User: The target is an extra-cytoplasmic solute receptor from Burkholderiales: MRLSAFGMLSLAILASLPVLQAKAQERERAPLRLVVPYAAGGTTDYVARLLQKPLGEFLKQTVIVENRPGAAGTIGTDNVAKAPADGNTLLFGNQGPNALAPTLRKTPYDALNDLRPLTTIAFMPLVLMTSAEKGPRSLELLLQQARKPGANVNYGSSGIGSLAHLTAVEFSRRGKLEMTHIPYQGGSQVATGLLQGDIQCSFATSLESASMVRSGRMRVLGVAAAHRVPSMPHIPAIAEVLPGFESVLWFAAFAPKGTRDEDAIRLRDALVKAVESADFRRYLAENHAEARASTPEQLTQLIQRDMQHWADVARTARVAM

The starting minibinder is: MVEEAKKPAKEQIEELGLTPLDIIPIGDMLKAFAVDKNDNVYTFLFDMDTGDLEQMKPLDDDE

The predicted pose of the binder on its target:
Amino acid sequence: MRLSAFGMLSLAILASLPVLQAKAQERERAPLRLVVPYAAGGTTDYVARLLQKPLGEFLKQTVIVENRPGAAGTIGTDNVAKAPADGNTLLFGNQGPNALAPTLRKTPYDALNDLRPLTTIAFMPLVLMTSAEKGPRSLELLLQQARKPGANVNYGSSGIGSLAHLTAVEFSRRGKLEMTHIPYQGGSQVATGLLQGDIQCSFATSLESASMVRSGRMRVLGVAAAHRVPSMPHIPAIAEVLPGFESVLWFAAFAPKGTRDEDAIRLRDALVKAVESADFRRYLAENHAEARASTPEQLTQLIQRDMQHWADVARTARVAM
Amino acid sequence: MVEEAKKPAKEQIEELGLTPLDIIPIGDMLKAFAVDKNDNVYTFLFDMDTGDLEQMKPLDDDE
């Protein structure tokens, strides 16, 4: 039966075509929008772009980093909170729009209920930075100077109520320090103030400080983490002299609230694998940061703990105005 | 390579009268830091493949 054998071969060829089309369609899935609520080239954008490649590989999906800056990260955060819950939009958030802003003021979103937490991505401690030429030579010398009655020690920040400002308030309170806050318009003016000796210290992210330290222009006096970071083994953790002192910027991924469980699982599984990838971990470690994934519940608990902690610190800062 | 892309970036910064401090990769771009003679700090983004300057601005506070 020649026609039957030919008909069976034709059926087998036709049966294989849907499999090839399904694989091609998976590879052509709509791009994932990874929304960064800050300008391109900043610390949050840096971590997102390090994650972009391994995330795209594990998802088998194009990942597009989309910067939506403004209002201390609340514009970009609100964009994701209101985005279609179709599994193709993530917020690359941090404690700024996800914990600090909702604590300090009204936001157009509910940080706990309008977003679906997926995982933490990275932890980047703040560092106490100074001029290499003109600043204090060590954390101990700064503390000795700032504890004296009538101390003339200035610290900078790029704004009242910023994480750096609130961290310095807590540092001064815990250390029983006499320091004067000099607010600046931005990070450039803080850096200039340090280099020229107008201020003696400022808290900064480890990424911002790393380049200035590598150039020989700045010195790190201490790390606002529970333990020393491996990449700076000679720099004390501030917790060594102020037990329990910690100020760590965290980064995390969120989906819109209505995102289906199937999509949330797919996205989280790929995010965790990307966070655990060797290159992502290595690049973060080179900038004094830690790649660390979490459960959604651990991320929610981190947000809630930070909301409570920074509410307390902000109340103190407002009284000291 | 990343190291080969840093040379045109350094040259462009120096042509603006600035001193390059550090250059790091960020995705398919280079992020650079530079300072002027008055200690003002700037950040730069360069396309790593073309060498084109995409952005120059004062150092911002990161949130």

Where does it sit?

Reply: Its strands lie against a largely helical site. Binder L21, D22 and F33 meet the target around S211 to R217, D39 and V41 follow the target helix from S188 to Q196, and I26, K31 and L45 cover the target stretch from A40 to R49. Every structure and effect on binding here is computed, with nothing measured.

User: What does a mutant with D22H, N38Q and N40Y do?

Reply: Binder D22 hydrogen-bonds to target S211 and forms a salt bridge with R214. The backbone of N38 bonds to target Q196, and N40 grazes target S188 and T192. Predicted affinity is lower for the mutant. It cannot be placed reliably, so the lost charge pair is only one possible cause.

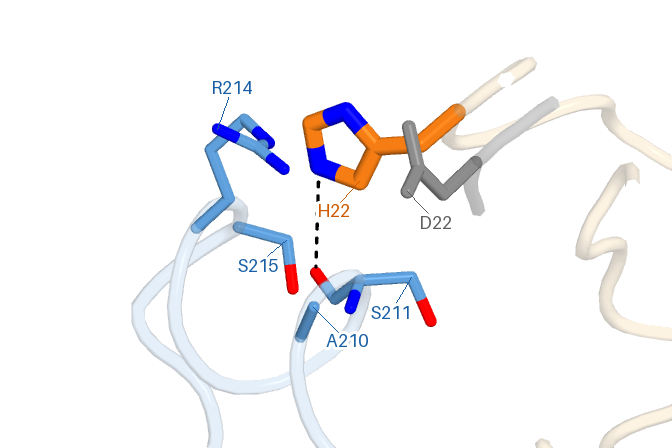
D22H beside target A210, S211, R214 and S215, with the old side chain gray, the new one orange and target residues blue. Each close-up shows one of several predicted models, with close polar atoms joined by dashes; the text goes by what most predictions agree on, which may be fewer bonds.

User: How about I26R, F33T and D39T?

Reply: Binder I26 rests against target D45, Y46 and R49, F33 against target S211, and D39 against target L195 and Q196, with a backbone bond to T192. These mutations are expected to hurt. The mutant's position is uncertain, though giving up two hydrophobic side chains may contribute.

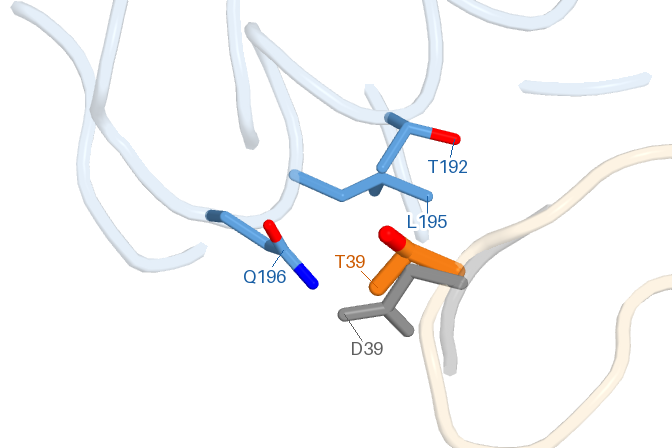
D39T laid onto the earlier design's pose, near target T192, L195 and Q196.

User: And N38K alone?

Reply: Binder N38 reaches target Q196 through its backbone. Predicted affinity is about the same. Lysine keeps that hydrogen bond, which probably explains the tolerance. The starting design remains the parent sequence.

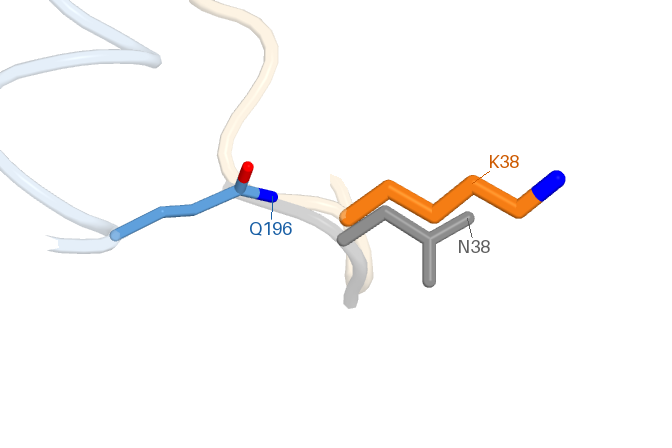
N38K next to target Q196.

User: What happens with P8E, A9V and F33W?

Reply: Binder P8 and A9 sit in the helix without lasting target contact, while F33, on the second strand, touches target S211. Predicted affinity is much higher, and this mutant becomes the parent sequence. W33 reaches target M212 as well as S211, binder N40 gains a hydrogen bond to target Q196, and V41 settles against target S188 and L195. E8 and V9 stay off the interface. The larger ring plausibly fills the site better, but the three mutations are not separated.

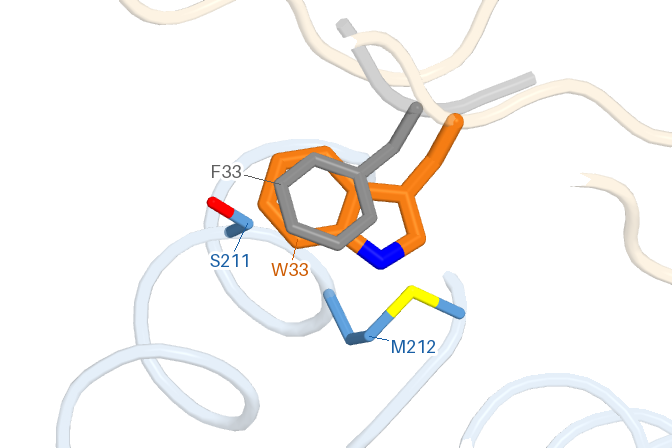
F33W with target S211 and M212.

User: What about E63F?

Reply: E63, at the binder's tail end, touches target Y38 and makes backbone hydrogen bonds to target T44 and N94. The mutation is expected to hurt. Phenylalanine finds target T205 and L249 but gives up Y38 and N94. Elsewhere, binder W33 loses target M212 and binder N40 its bond to target Q196, suggesting that accommodating the ring shifts the interface.

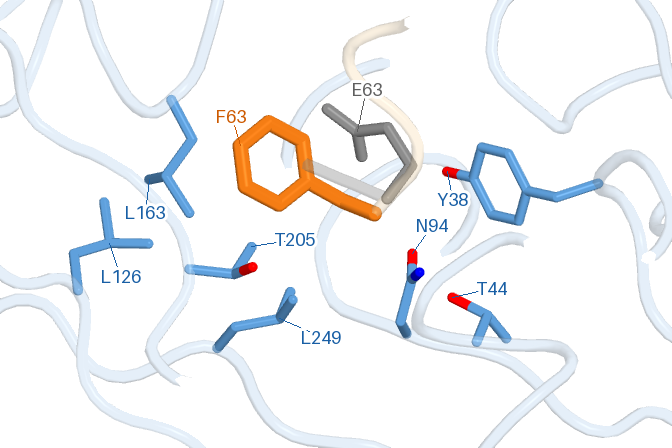
E63F among target residues including Y38, T44, N94, T205 and L249.

User: How does W33H fare?

Reply: Binder W33 lies against target S211 and M212. With histidine, predicted affinity is much lower. The smaller ring still touches M212 and hydrogen-bonds to S211, so broad nonpolar surface seems to matter more here than a polar bond.

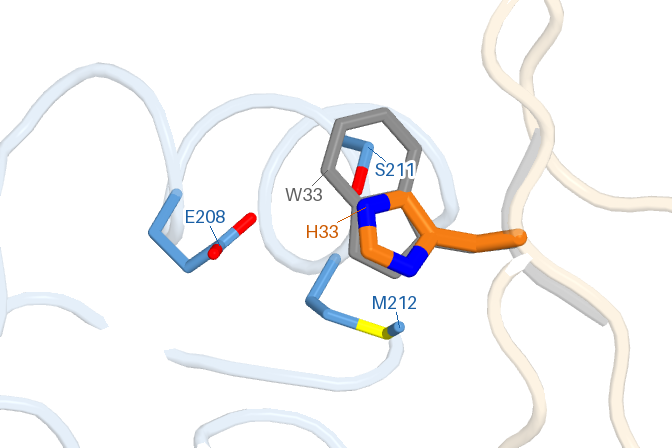
W33H near target E208, S211 and M212.

User: And N40Q?

Reply: Binder N40, on the third strand, contacts target T192 and hydrogen-bonds to Q196. This mutation is expected to hurt a great deal. Glutamine only skims target S188, Q189 and T192, and binder W33 loses target M212. One extra methylene probably puts the amide out of register with its partner.

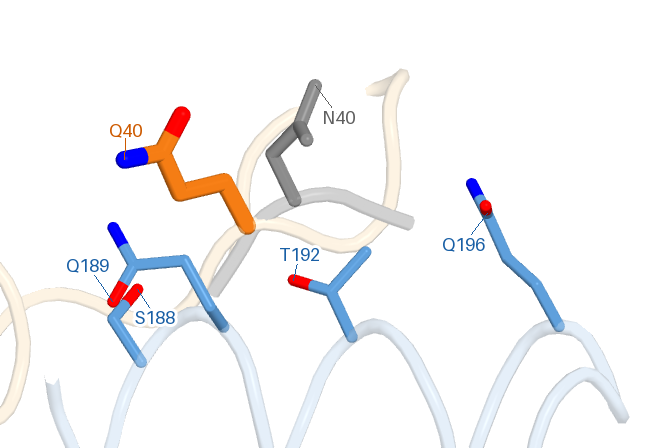
N40Q beside target S188, Q189, T192 and Q196.

User: What does Y42K do?

Reply: Binder Y42, on the same strand, has no persistent contact with the target. The mutation is expected to help, and it joins the parent sequence. Lysine has no such contact either, while binder M56 replaces L59 against target G41. The contacts do not explain the gain.

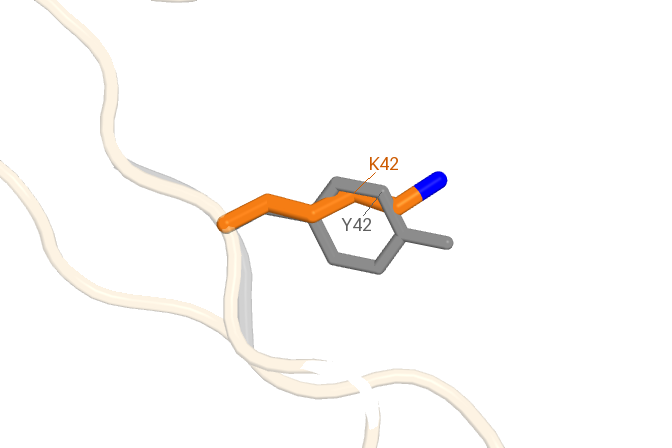
Y42K, with no target residue close enough to draw.

User: What about D22N, I26V and D39E together?

Reply: In the parent sequence, D22 pairs with target R214, I26 touches target G41, Y46 and R49, and D39 pairs with target R217 beside L195. Predicted affinity is lower. N22 keeps the bond to target S211 but loses the salt bridge, and V26 retains only target Y46. E39 trades target R217 for K134, near the like-charged E133. Any of these changes could be responsible.

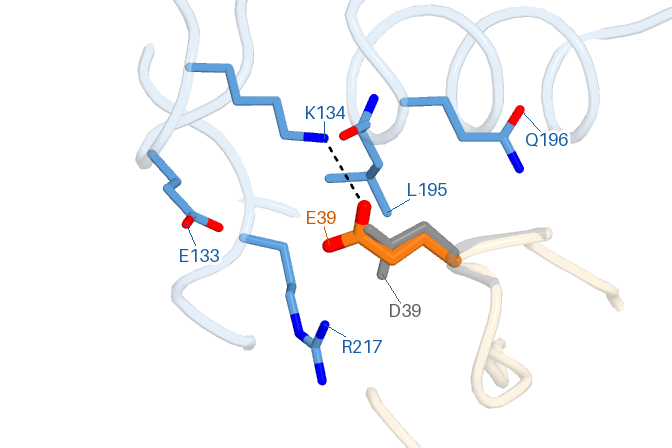
D39E with target E133, K134, L195, Q196 and R217.

User: And L21K, V35E and N38H?

Reply: Binder L21 nestles against target M212, S215 and R217, V35 brushes target L195 and R217, and N38 has its backbone bond to target Q196. This mutant has far lower predicted affinity and no dependable placement. A lysine facing target M212 and the positive R217 could be unfavorable, but that inference cannot exclude the other mutations.

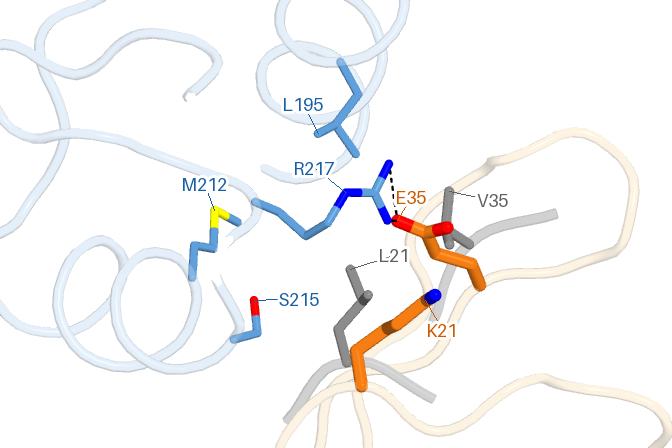
L21K and V35E near target L195, M212, S215 and R217.

User: How does T19I compare?

Reply: Binder T19, on the first strand, makes no consistent target contact. Predicted affinity is essentially unchanged, so the parent sequence keeps threonine. Isoleucine just reaches target R217, probably too lightly to matter.

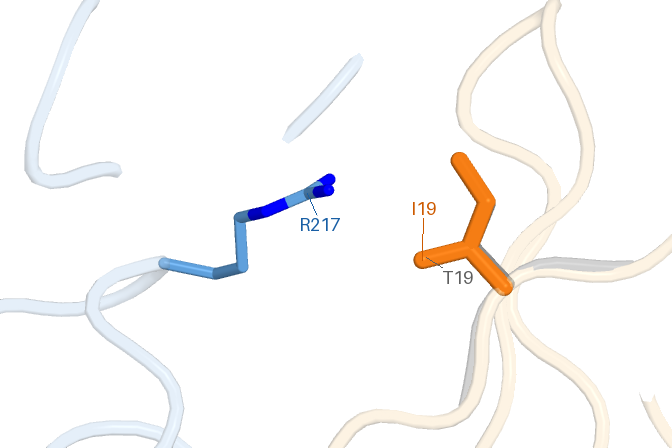
T19I beside target R217.

User: What happens with L45S, P58W and D61T?

Reply: Binder L45 covers target A40 and G41, P58 touches target Q189, and D61 hydrogen-bonds to target S188 and the G187 backbone. The combination is expected to hurt. W58 meets target Q185, but S45 loses contact and T61 makes only glancing ones. Binder D62 also loses its bond to target S158, and E63 a backbone bond to target T44. Reduced packing and a looser tail are both plausible causes.

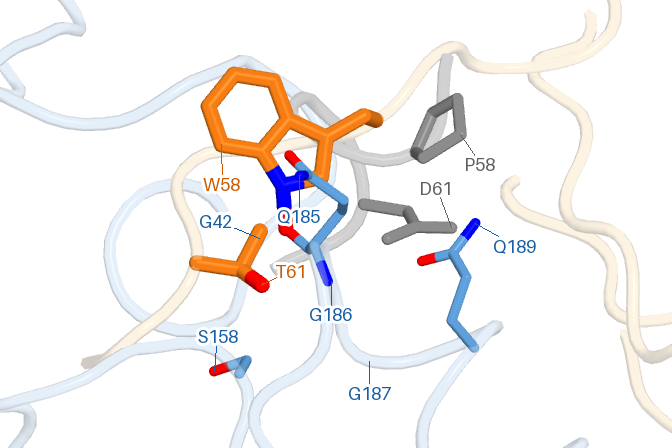
D61T and P58W, with the old binder laid onto the new pose, near target S158, Q185, G187 and Q189.

User: How about M29D, T43L and P58Y?

Reply: Binder M29 leans on target R49, binder T43 grazes target S188, and P58 meets target Q189. Predicted affinity comes out lower. L43 now fits against target S188, but D29 and Y58 hold no steady contacts, even though aspartate might in principle pair with target R49. Binder V41, L45 and D62 also lose contacts, so the losses apparently outweigh the added packing.

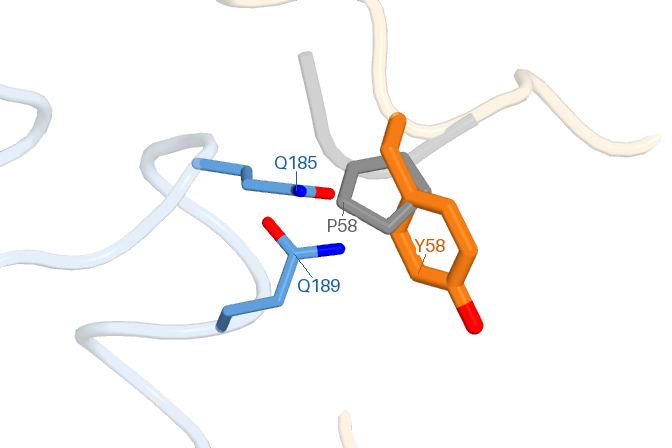
P58Y with target Q185 and Q189.

User: And P25E, M56V and D62S?

Reply: Binder P25 brushes target Y46, M56 touches target G41, and D62 bonds to target S158 near the like-charged E208. Little change in binding is expected, and the parent sequence stays. E25 remains peripheral, V56 loses contact, and S62 touches the target only lightly, while binder D61 gains a backbone bond to target G187. That bond and reduced repulsion may offset the losses.

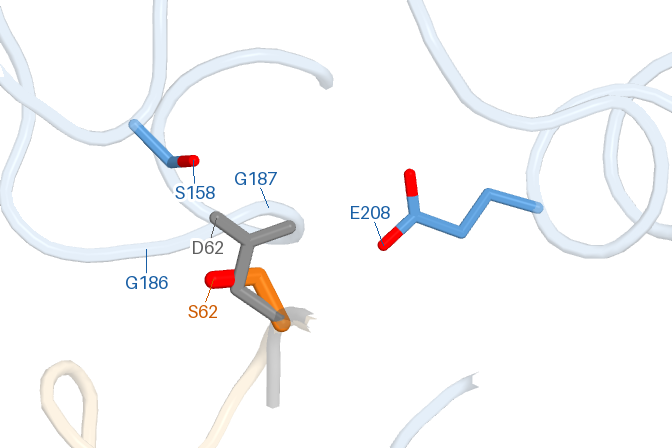
D62S near target S158, G186, G187 and E208.

User: Which design ranks highest overall?

Reply: The one carrying P8E, A9V, F33W and Y42K, with a confidently modelled interface and much higher predicted affinity than the start: MVEEAKKEVKEQIEELGLTPLDIIPIGDMLKAWAVDKNDNVKTFLFDMDTGDLEQMKPLDDDE

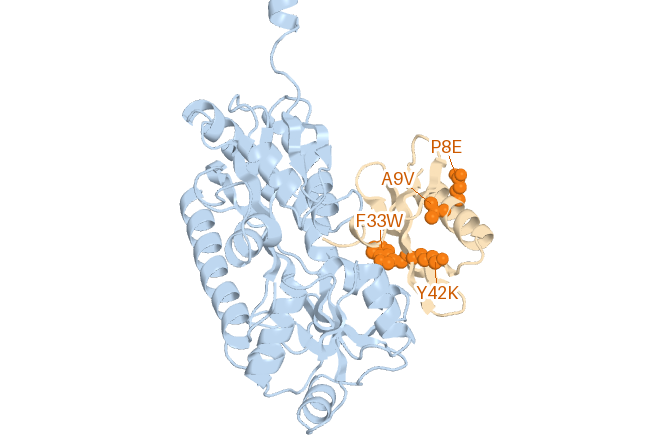
The whole final complex, with the target pale blue, the binder pale orange and side chains that differ from the start as orange spheres.

User: What does this target want from a binder?

Reply: The predictions most clearly favor tryptophan at binder position 33, against target S211 and M212, and asparagine at 40, bonding to target Q196. Single mutations also favor glutamate over phenylalanine at binder position 63 and, for unclear reasons, lysine over tyrosine at 42.

Less directly, the combined mutants support keeping hydrophobic side chains at binder L21, I26, M29 and L45, and short acidic ones at D22 and D39 to pair with target R214 and R217. They likewise support binder P58 against target Q189, and D61 bonding to target G187 and S188. Binder positions 19, 25, 38, 56 and 62 tolerate at least some change.

The predictions argue against a small polar ring at 33, a longer amide at 40, or adding bulky aromatics to the tail at the expense of its existing contacts.